# Substitutions in a nanobody directed at NirD

The nanobody covered a surface made largely of loops on NirD, the small subunit of a nitrite reductase from Actinomycetes. This surface brought together a stretch near the target's N-terminus, its C-terminal end and a few strand residues, and it carried several acidic side chains. All structures and binding effects described here were inferred by computation, and none was observed experimentally.

Target sequence: MTVLTRETHSTAVETLTWTPVVEEHRLERDVGAAALLKGRHIALYRTWNDRLYASSNVDPDTGASVLSRGIVGESGGVPTIASPLLKAVFNLETGECLTNDELSVETYPVRVVDGIIQVGLDF

Starting nanobody sequence: QVQLVESGGGLVQAGGSLRLSCAASGFKSVGGSMYWYRQAPGKEREWVAAIRDGGIITEYADSVKGRFTISRDNAKNTVYLQMNSLKPEDTAVYYCYVLKSGPYWGQGTQVTVSA

Structure prediction before any mutation:
């Protein structure tokens, strides 16, 4: 990456870029989907109560890009994703790992504009 | 309310090292991207380093690559900037910053590198 500095740049990290991903109706409840956004794998999730969440698809416990294939759930009123490999459980609101406090996953804000799910990226 | 508190700045001779810390409280996204910026007197604030995805991804400005290392302790919600081989041109106030939960800036910590 060149921080062109001339500019230098990284002013892009001071605002979010809202990236369209998929029509809202195409994301099934309690199922994850993976998307490639600006070269990184992002998982989208829709919970049973129609809330939308996004995280990195990379499971930090294993390094594998698999979180969208995990089990969407709930623990103590917060939405979760359990990795399909070693079963690490992440809070989809905060990115905390509920099963290992040394792990976390990045989450991204989600919105719907004109029926299209958009993810707010800071890269 | 999110608060970001930097510490670890100080006066050091060229070639020396400092370790900065940024402790976050009230921050919802433990694994969310956190950034170091710096601002020298009379200059625009400039990006220094980023850590993303719970620590898996690190990025650096060209001017510090190889000398600075960003890391984080997820359990403490704290990000570190290890600064080695410091040069006088690294003299600046260093700020930590989060975007997705904010934007929020810390108050800054002064780093002064003498020749």
């Amino acid at each position: 990456m060149t921080v062109l500095t001339r500019e230098t740049h990284s002013t892009a990290v001071e605002t979010l870029t809202w990236t369209p991903v998929v029509e809202e109706h195409r994301l099934e409840r309690d199922v994850g989907a993976a998307a490639l956004l600006k070269g990184r794998h992002i998982a989208l999730y829709r919970t049973w109560n129609d809330r939308l969440y996004a995280s990195s698809n990379v499971d930090p416990d294993t390094g594998a890009s698999v979180l969208s294939r995990g089990i969407v759930g709930e623990s103590g009123g917060v939405p979760t994703i359990a990795s399909p490999l070693l079963k690490a459980v992440f809070n989809l609101e905060t990115g905390e790992c509920l099963t290992n406090d040394e792990l976390s996953v990045e989450t991204y804000p989600v919105r719907v504009v004109d029926g299209i799910i958009q993810v707010g990226l800071d890269f | 309310q999110v608060q970001l508190v930097e510490s670890g700045g100080g006066l050091v001779q060229a070639g020396g090292s400092l370790r900065l810390s940024c402790a976050a409280s009230g921050f919802k996204s433990v694994g969310g991207s956190m950034y170091w910026y710096r601002q020298a007197p009379g200059k625009e604030r400039e990006w220094v380093a980023a850590i993303r995805d719970g620590g898996i991804i690190t990025e650096y400005a060209d001017s510090v690559k190889g000398r600075f290392t960003i890391s984080r302790d997820n359990a403490k919600n704290t990000v570190y900037l290890q600064m080695n081989s410091l040069k006088p041109e690294d003299t600046a106030v260093y700020y930590c910053y989060v975007l997705k939960s904010g934007p929020y800036w810390g108050q800054g910590t002064q780093v002064t590198v003498s020749a």

Residues are numbered sequentially along each chain, without an antibody numbering scheme. Each trial was made on the best design so far and compared with it.

## 1. Trial of K28D

Modelling K28D suggested much poorer binding to the target. Binder K28, in CDR1, had only grazed target E93 and T94, and the variant could not be placed on the target with confidence. So light a contact did not explain the size of the loss. One possibility was charge repulsion, since the substitution put a carboxylate near the acidic target residues E93 and E96. The starting design was retained.

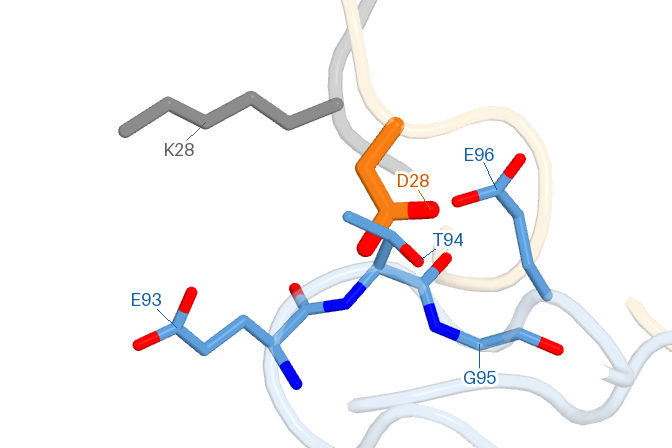
Close-up of K28D near target E93, T94 and E96, with the old side chain in gray, the new one in orange and target residues in blue. In every panel, a dashed line is a polar contact in that particular model; the text goes by what most predictions agree on, which may be fewer bonds.

## 2. Trial of Y35F+R52E

As a variant of the starting design, Y35F+R52E was predicted to be a far weaker binder, and it yielded no reliable complex. Binder Y35, in CDR1, had packed against target V13 and hydrogen-bonded to the side chain and backbone of target D122. Binder R52, in CDR2, had formed a salt bridge and a hydrogen bond with that same aspartate, while lying near the like charge of target R40.

Phenylalanine lacks the tyrosine hydroxyl, and glutamate would be expected to repel D122. Either could have been responsible, and neither was kept.

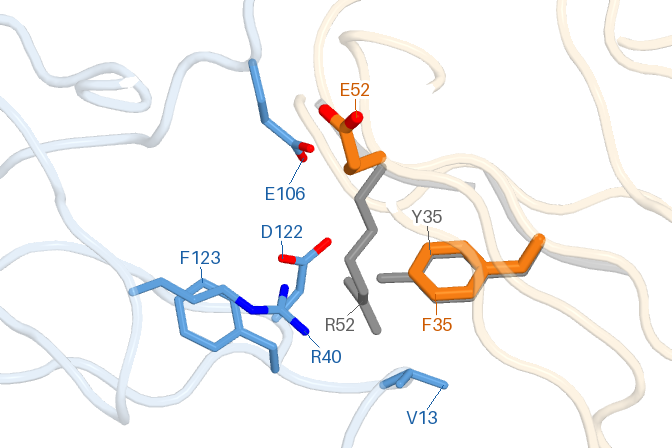
Close-up of Y35F+R52E with target V13, R40, E106, D122 and F123.

## 3. Trial of R52V

The R52V variant was predicted to bind far more weakly than the starting design, with no dependable placement on the target. Valine removed the positive charge near target R40, but it was too short and nonpolar to reproduce the bonds to target D122. Any relief of repulsion appeared to be outweighed by the loss of arginine's reach and hydrogen bonding. R52 was retained.

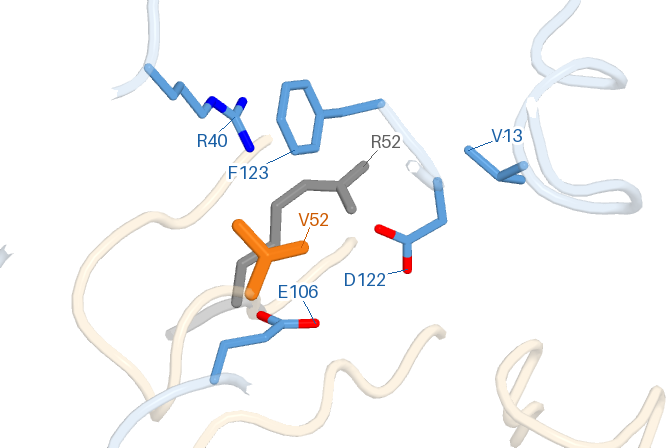
Close-up of R52V with target V13, R40, E106, D122 and F123.

## 4. Trial of Y35F

The binder bearing Y35F alone was predicted to engage the target much less tightly than the starting design, and its position was uncertain. The ring that had packed on target V13 remained, and only the hydroxyl was removed. This pointed to the hydrogen bonds with target D122 as an essential contribution of binder Y35. It also showed that Y35F was sufficient for a loss like that of trial 2. The tyrosine stayed.

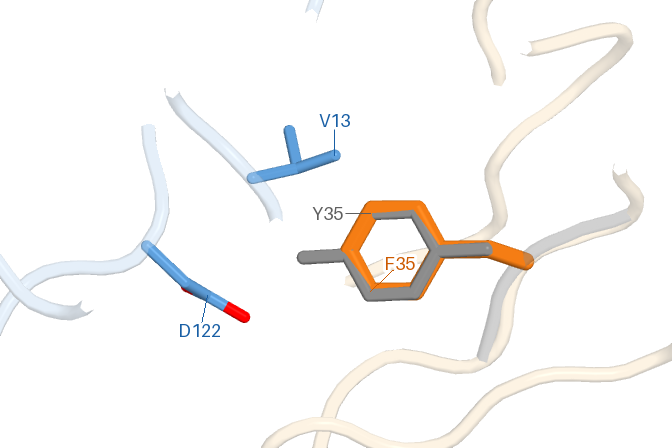
Close-up of Y35F with target V13 and D122.

## 5. Trial of G32E

The model estimated that G32E boosted binding. Binder G32, in CDR1, had made only marginal contact with target E106. The glutamate lay near the like charge of target D122, so its own contacts did not account for the gain.

Elsewhere, binder K28 began to pack on target E96, and binder V30 gained packing and a backbone hydrogen bond with target S104. Framework residue N74 lost its hydrogen bonds to target E102 and S104, and binder K100 stopped packing on target E106. Replacing a flexible glycine may have settled CDR1 into a better-fitting shape. G32E was carried forward as the best design so far.

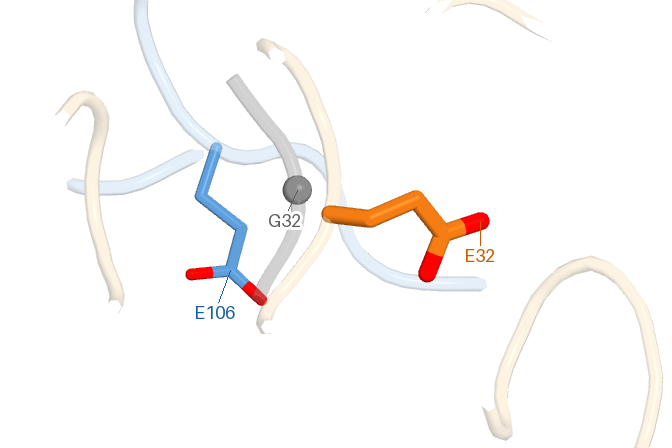
Close-up of G32E with target E106.

## 6. Trial of V30N+E59Y

Predicted affinity after V30N+E59Y stood far below that of the best design so far, and no credible complex emerged. Binder V30 had packed on target E96 and S104, with a backbone hydrogen bond to the latter. Binder E59, in CDR2, had formed a salt bridge with target R40. Asparagine made the CDR1 contact polar, while tyrosine removed the negative charge paired with R40. Their effects could not be separated, and both were discarded.

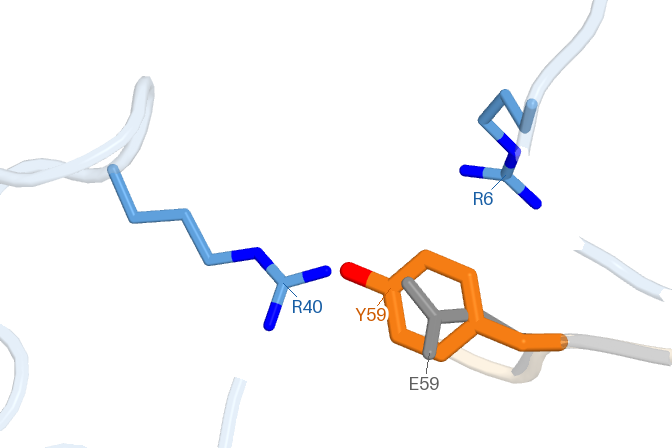
Close-up of E59Y with target R6 and R40.

## 7. Trial of D53E

Modelling D53E suggested much poorer binding, and left the binder without a well-defined position. Binder D53, in CDR2, had hydrogen-bonded to target S56 and to the backbone of target E106, while its own backbone also bonded to E106. Glutamate kept the charge but added a methylene group. The longer side chain probably could not fit this closely spaced set of partners, and it was not adopted.

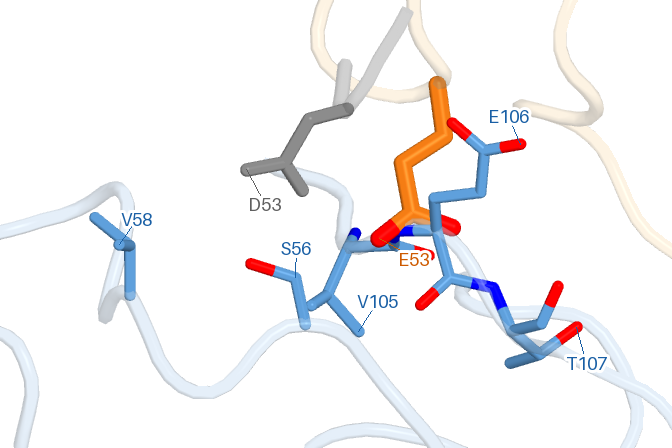
Close-up of D53E with target S56, V58, V105, E106 and T107.

## 8. Trial of G31L+D53N

As a variant of the best design so far, G31L+D53N was predicted to be a far weaker binder, with no trustworthy bound structure. Binder G31, in CDR1, had made a backbone-to-backbone hydrogen bond with target T107, a close approach that a leucine side chain could obstruct. Asparagine at binder position 53 preserved the size of the aspartate facing target S56 and E106 but removed its charge. This trial alone could not assign the loss, and the pair was dropped.

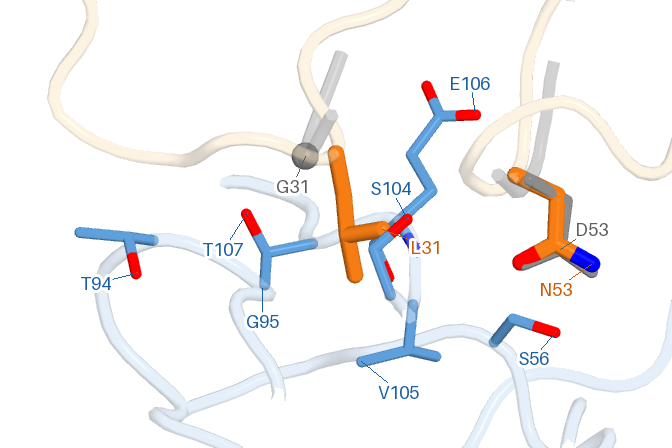
Close-up of G31L+D53N with target S56, T94, S104, E106 and T107.

## 9. Trial of R52I+I57E

The R52I+I57E variant was predicted to bind far more weakly than the best design so far and could not be positioned reliably. Binder R52 had hydrogen-bonded to the backbone of target D122 and packed on target F123, while binder I57, in CDR2, had packed on target R40. Glutamate might in principle have paired with R40, but it gave up a hydrophobic contact, and isoleucine at position 52 lacked polar groups, as valine had. Neither substitution was kept.

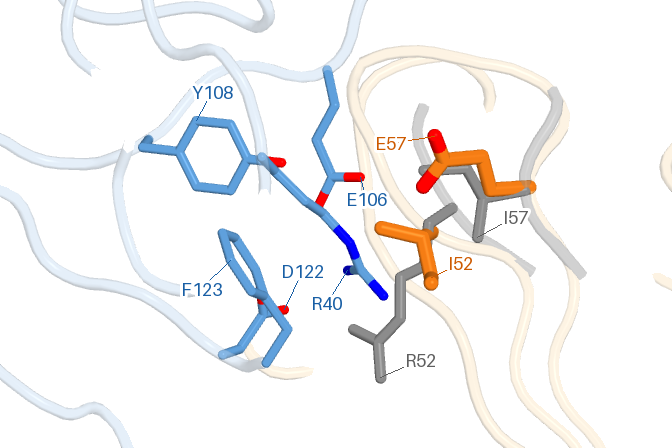
Close-up of R52I+I57E with target R40, E106, Y108, D122 and F123.

## 10. Trial of Y35A+R52M

The binder bearing Y35A+R52M was predicted to engage the target much less tightly, and no convincing complex was found. Alanine removed both the packing of binder Y35 on target E14 and its hydrogen bonds to target D122. Methionine preserved some of the length of binder R52, but not its charge or hydrogen-bond donors. As in trial 2, both changes removed partners of D122, which plausibly explained the loss. The G32E design remained in place.

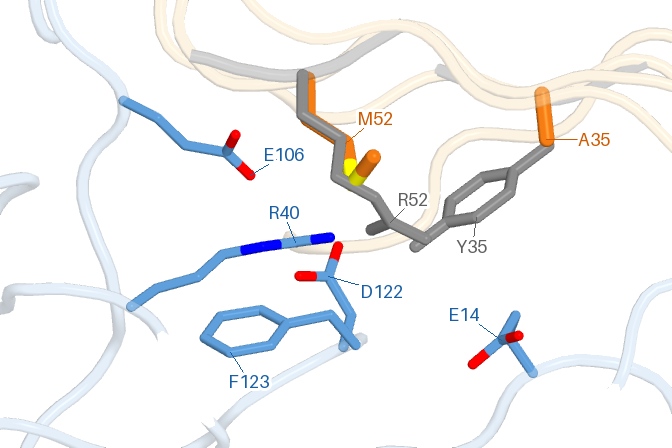
Close-up of Y35A+R52M with target E14, R40, E106, D122 and F123.

## 11. Trial of V30A+D53N

The model estimated that V30A+D53N improved binding. Binder A30 kept the backbone hydrogen bond to target S104 but lost valine's packing on S104 and E96. Binder N53 still hydrogen-bonded to target S56 and, through its backbone, to target E106, although the bond to the E106 backbone disappeared. Binder G31 gained a backbone-to-backbone hydrogen bond with target T94, and binder R52 lost its bond to the D122 backbone.

A smaller residue at position 30 may have let CDR1 lie closer, and a neutral residue at position 53 may have eased repulsion from E106. Neither was tested alone. The tolerance of D53N here made G31L the likelier cause of the loss in trial 8. Both substitutions joined G32E in the best design so far.

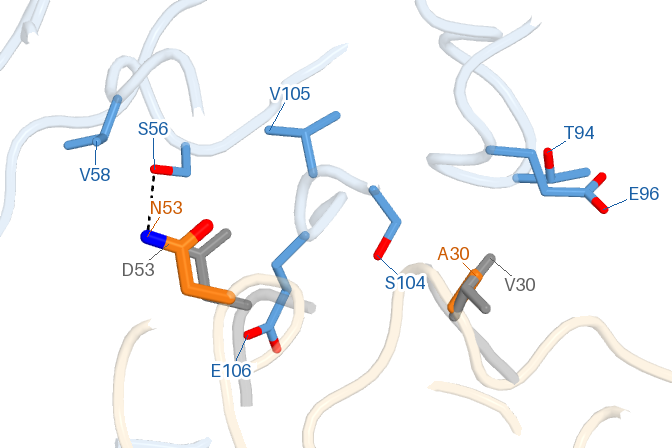
Close-up of V30A+D53N with target S56, T94, E96, S104 and E106.

## 12. Trial of R52Q

Predicted affinity after R52Q stood far below that of the best design so far. The binder took up a different position, in which Q52 hydrogen-bonded to the backbone of target G39 and packed on target H41 and V58.

In the parent, the only notable interaction of binder R52 had been its proximity to the like charge of target R40, so lost contacts did not explain the result. Its positive charge may have helped orient the binder on a broadly acidic surface. Arginine was retained.

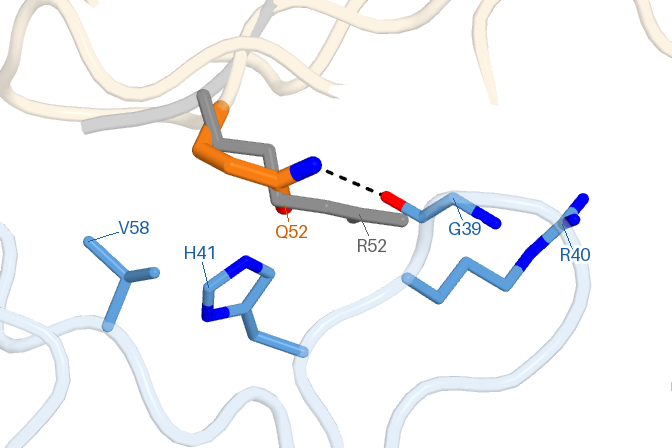
Close-up of R52Q with target G39, R40, H41 and V58.

## 13. Trial of R52K+L99N

Modelling R52K+L99N suggested much poorer binding, with no settled position on the target. Binder L99, in CDR3, had packed on target E14, T15, L16 and D122, and the smaller, polar asparagine was probably ill suited to that role. Lysine kept the charge of binder R52 near target R40 but lacked its guanidinium group. Because the changes came together, it remained unknown whether lysine alone would serve. Both were set aside.

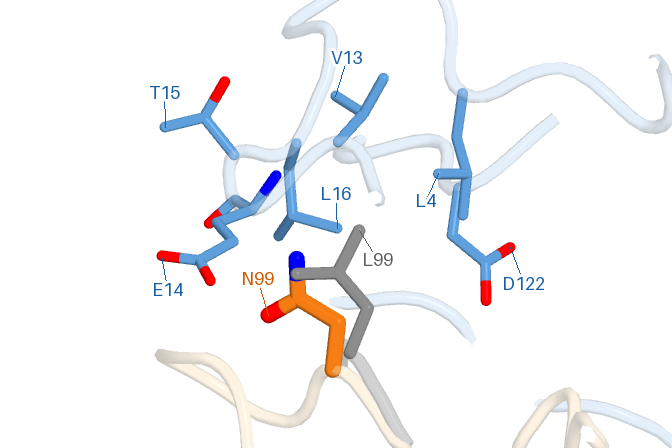
Close-up of L99N with target V13, E14, T15, L16 and D122.

## 14. Trial of S33A+K100R

As a variant of the best design so far, S33A+K100R was predicted to be a weaker binder. Binder S33, in CDR1, had hydrogen-bonded to target E106 through its side chain and backbone, whereas alanine only brushed E106 and D122. Binder K100, in CDR3, had formed salt bridges with both of these acidic residues, hydrogen-bonded to the T107 backbone and packed on target Y108, P109 and D122. Arginine hydrogen-bonded to T107 and packed on T107 and P109, but made neither salt bridge.

Binder R52 took over the salt bridges to E106 and D122, and framework W47 gained packing on target H9, while binder Y35 lost its bond to the D122 backbone. The new contacts may have limited the damage, but the pair was not kept.

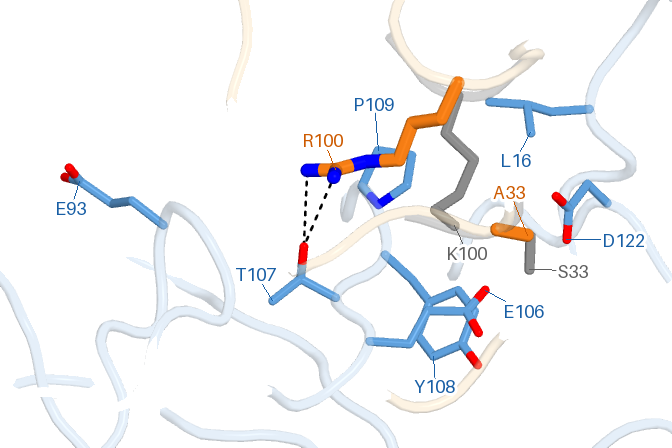
Close-up of S33A+K100R with target E106, T107, Y108, P109 and D122.

## 15. Trial of K28N+L99S

The K28N+L99S variant was predicted to bind far more weakly than the best design so far, and its placement was unreliable. By this stage binder K28 packed on target T94 and E96 and formed a salt bridge with E96, which asparagine could not supply. Serine removed most of the hydrophobic surface that binder L99 had presented to target E14, T15, L16 and D122. Either loss could have mattered, and neither substitution was adopted.

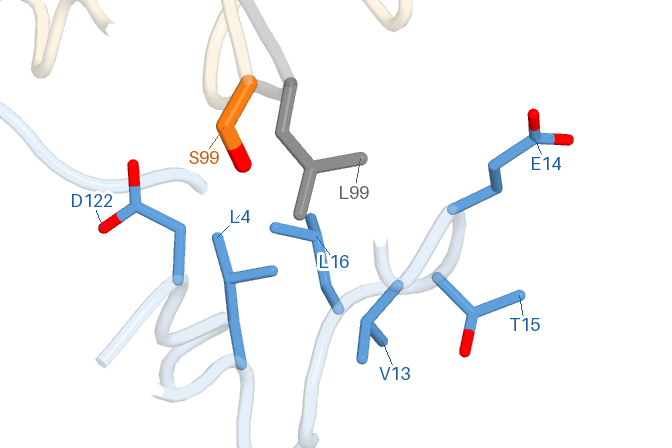
Close-up of L99S with target V13, E14, T15, L16 and D122.

## 16. Trial of R52Q+K100Q

The binder bearing R52Q+K100Q was predicted to engage the target much less tightly, and no bound arrangement could be assigned with confidence. Glutamine at binder position 100 could not reproduce the lysine's salt bridges to target E106 and D122, and position 52, near target R40, lost its charge as well. R52Q had already caused a large predicted loss alone, so the cost of K100Q could not be determined. The pair was discarded.

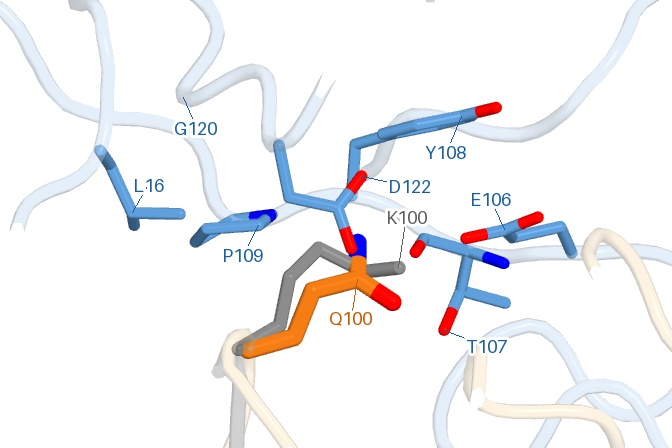
Close-up of K100Q with target L16, E106, T107, Y108, P109 and D122.

## The final design and what the target favored

The best design overall was that of trial 11, carrying V30A+G32E+D53N. It was predicted to bind far better than the starting nanobody, and its interface was modelled with confidence.

Final nanobody sequence: QVQLVESGGGLVQAGGSLRLSCAASGFKSAGESMYWYRQAPGKEREWVAAIRNGGIITEYADSVKGRFTISRDNAKNTVYLQMNSLKPEDTAVYYCYVLKSGPYWGQGTQVTVSA

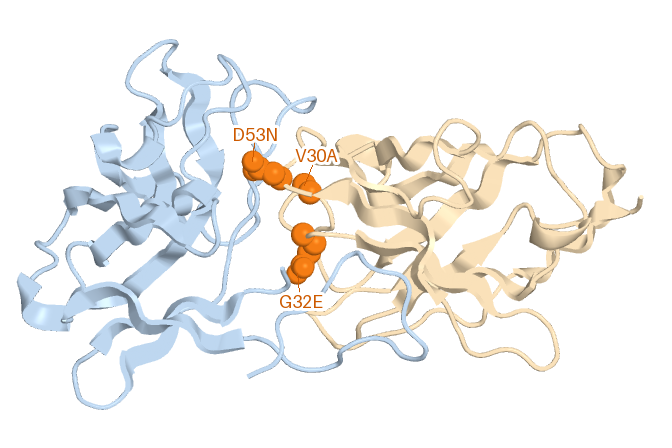
The final complex, with the target in pale blue, the binder in pale orange and side chains that differ from the start as orange spheres.

The predictions favored a binder that met the target's acidic pair, E106 and D122, with hydrogen-bond donors and positive charge. Binder Y35 needed its hydroxyl, which bonded to D122. Serine at position 33 bonded to E106 and lysine at position 100 bridged both acids, although these were changed only in combinations. Arginine was favored at position 52 despite its few final contacts, and no variant that replaced it matched its parent.

Along CDR1, the predictions favored lysine at position 28 beside target E96, and the small residues A30 and G31, whose backbones bonded to target S104, T94 and T107. Glutamate at position 32 helped, probably indirectly. Position 53 suited a short polar side chain, aspartate or asparagine, facing target S56. With less direct support, the predictions also favored keeping hydrophobic L99 against target E14 to L16, and I57 and acidic E59 against target R40.

The clearest changes to avoid were an acidic residue at binder position 28, loss of the Y35 hydroxyl, a neutral replacement for R52 and a longer side chain at position 53. Bulk at position 31 and small polar residues at position 99 were also suspect.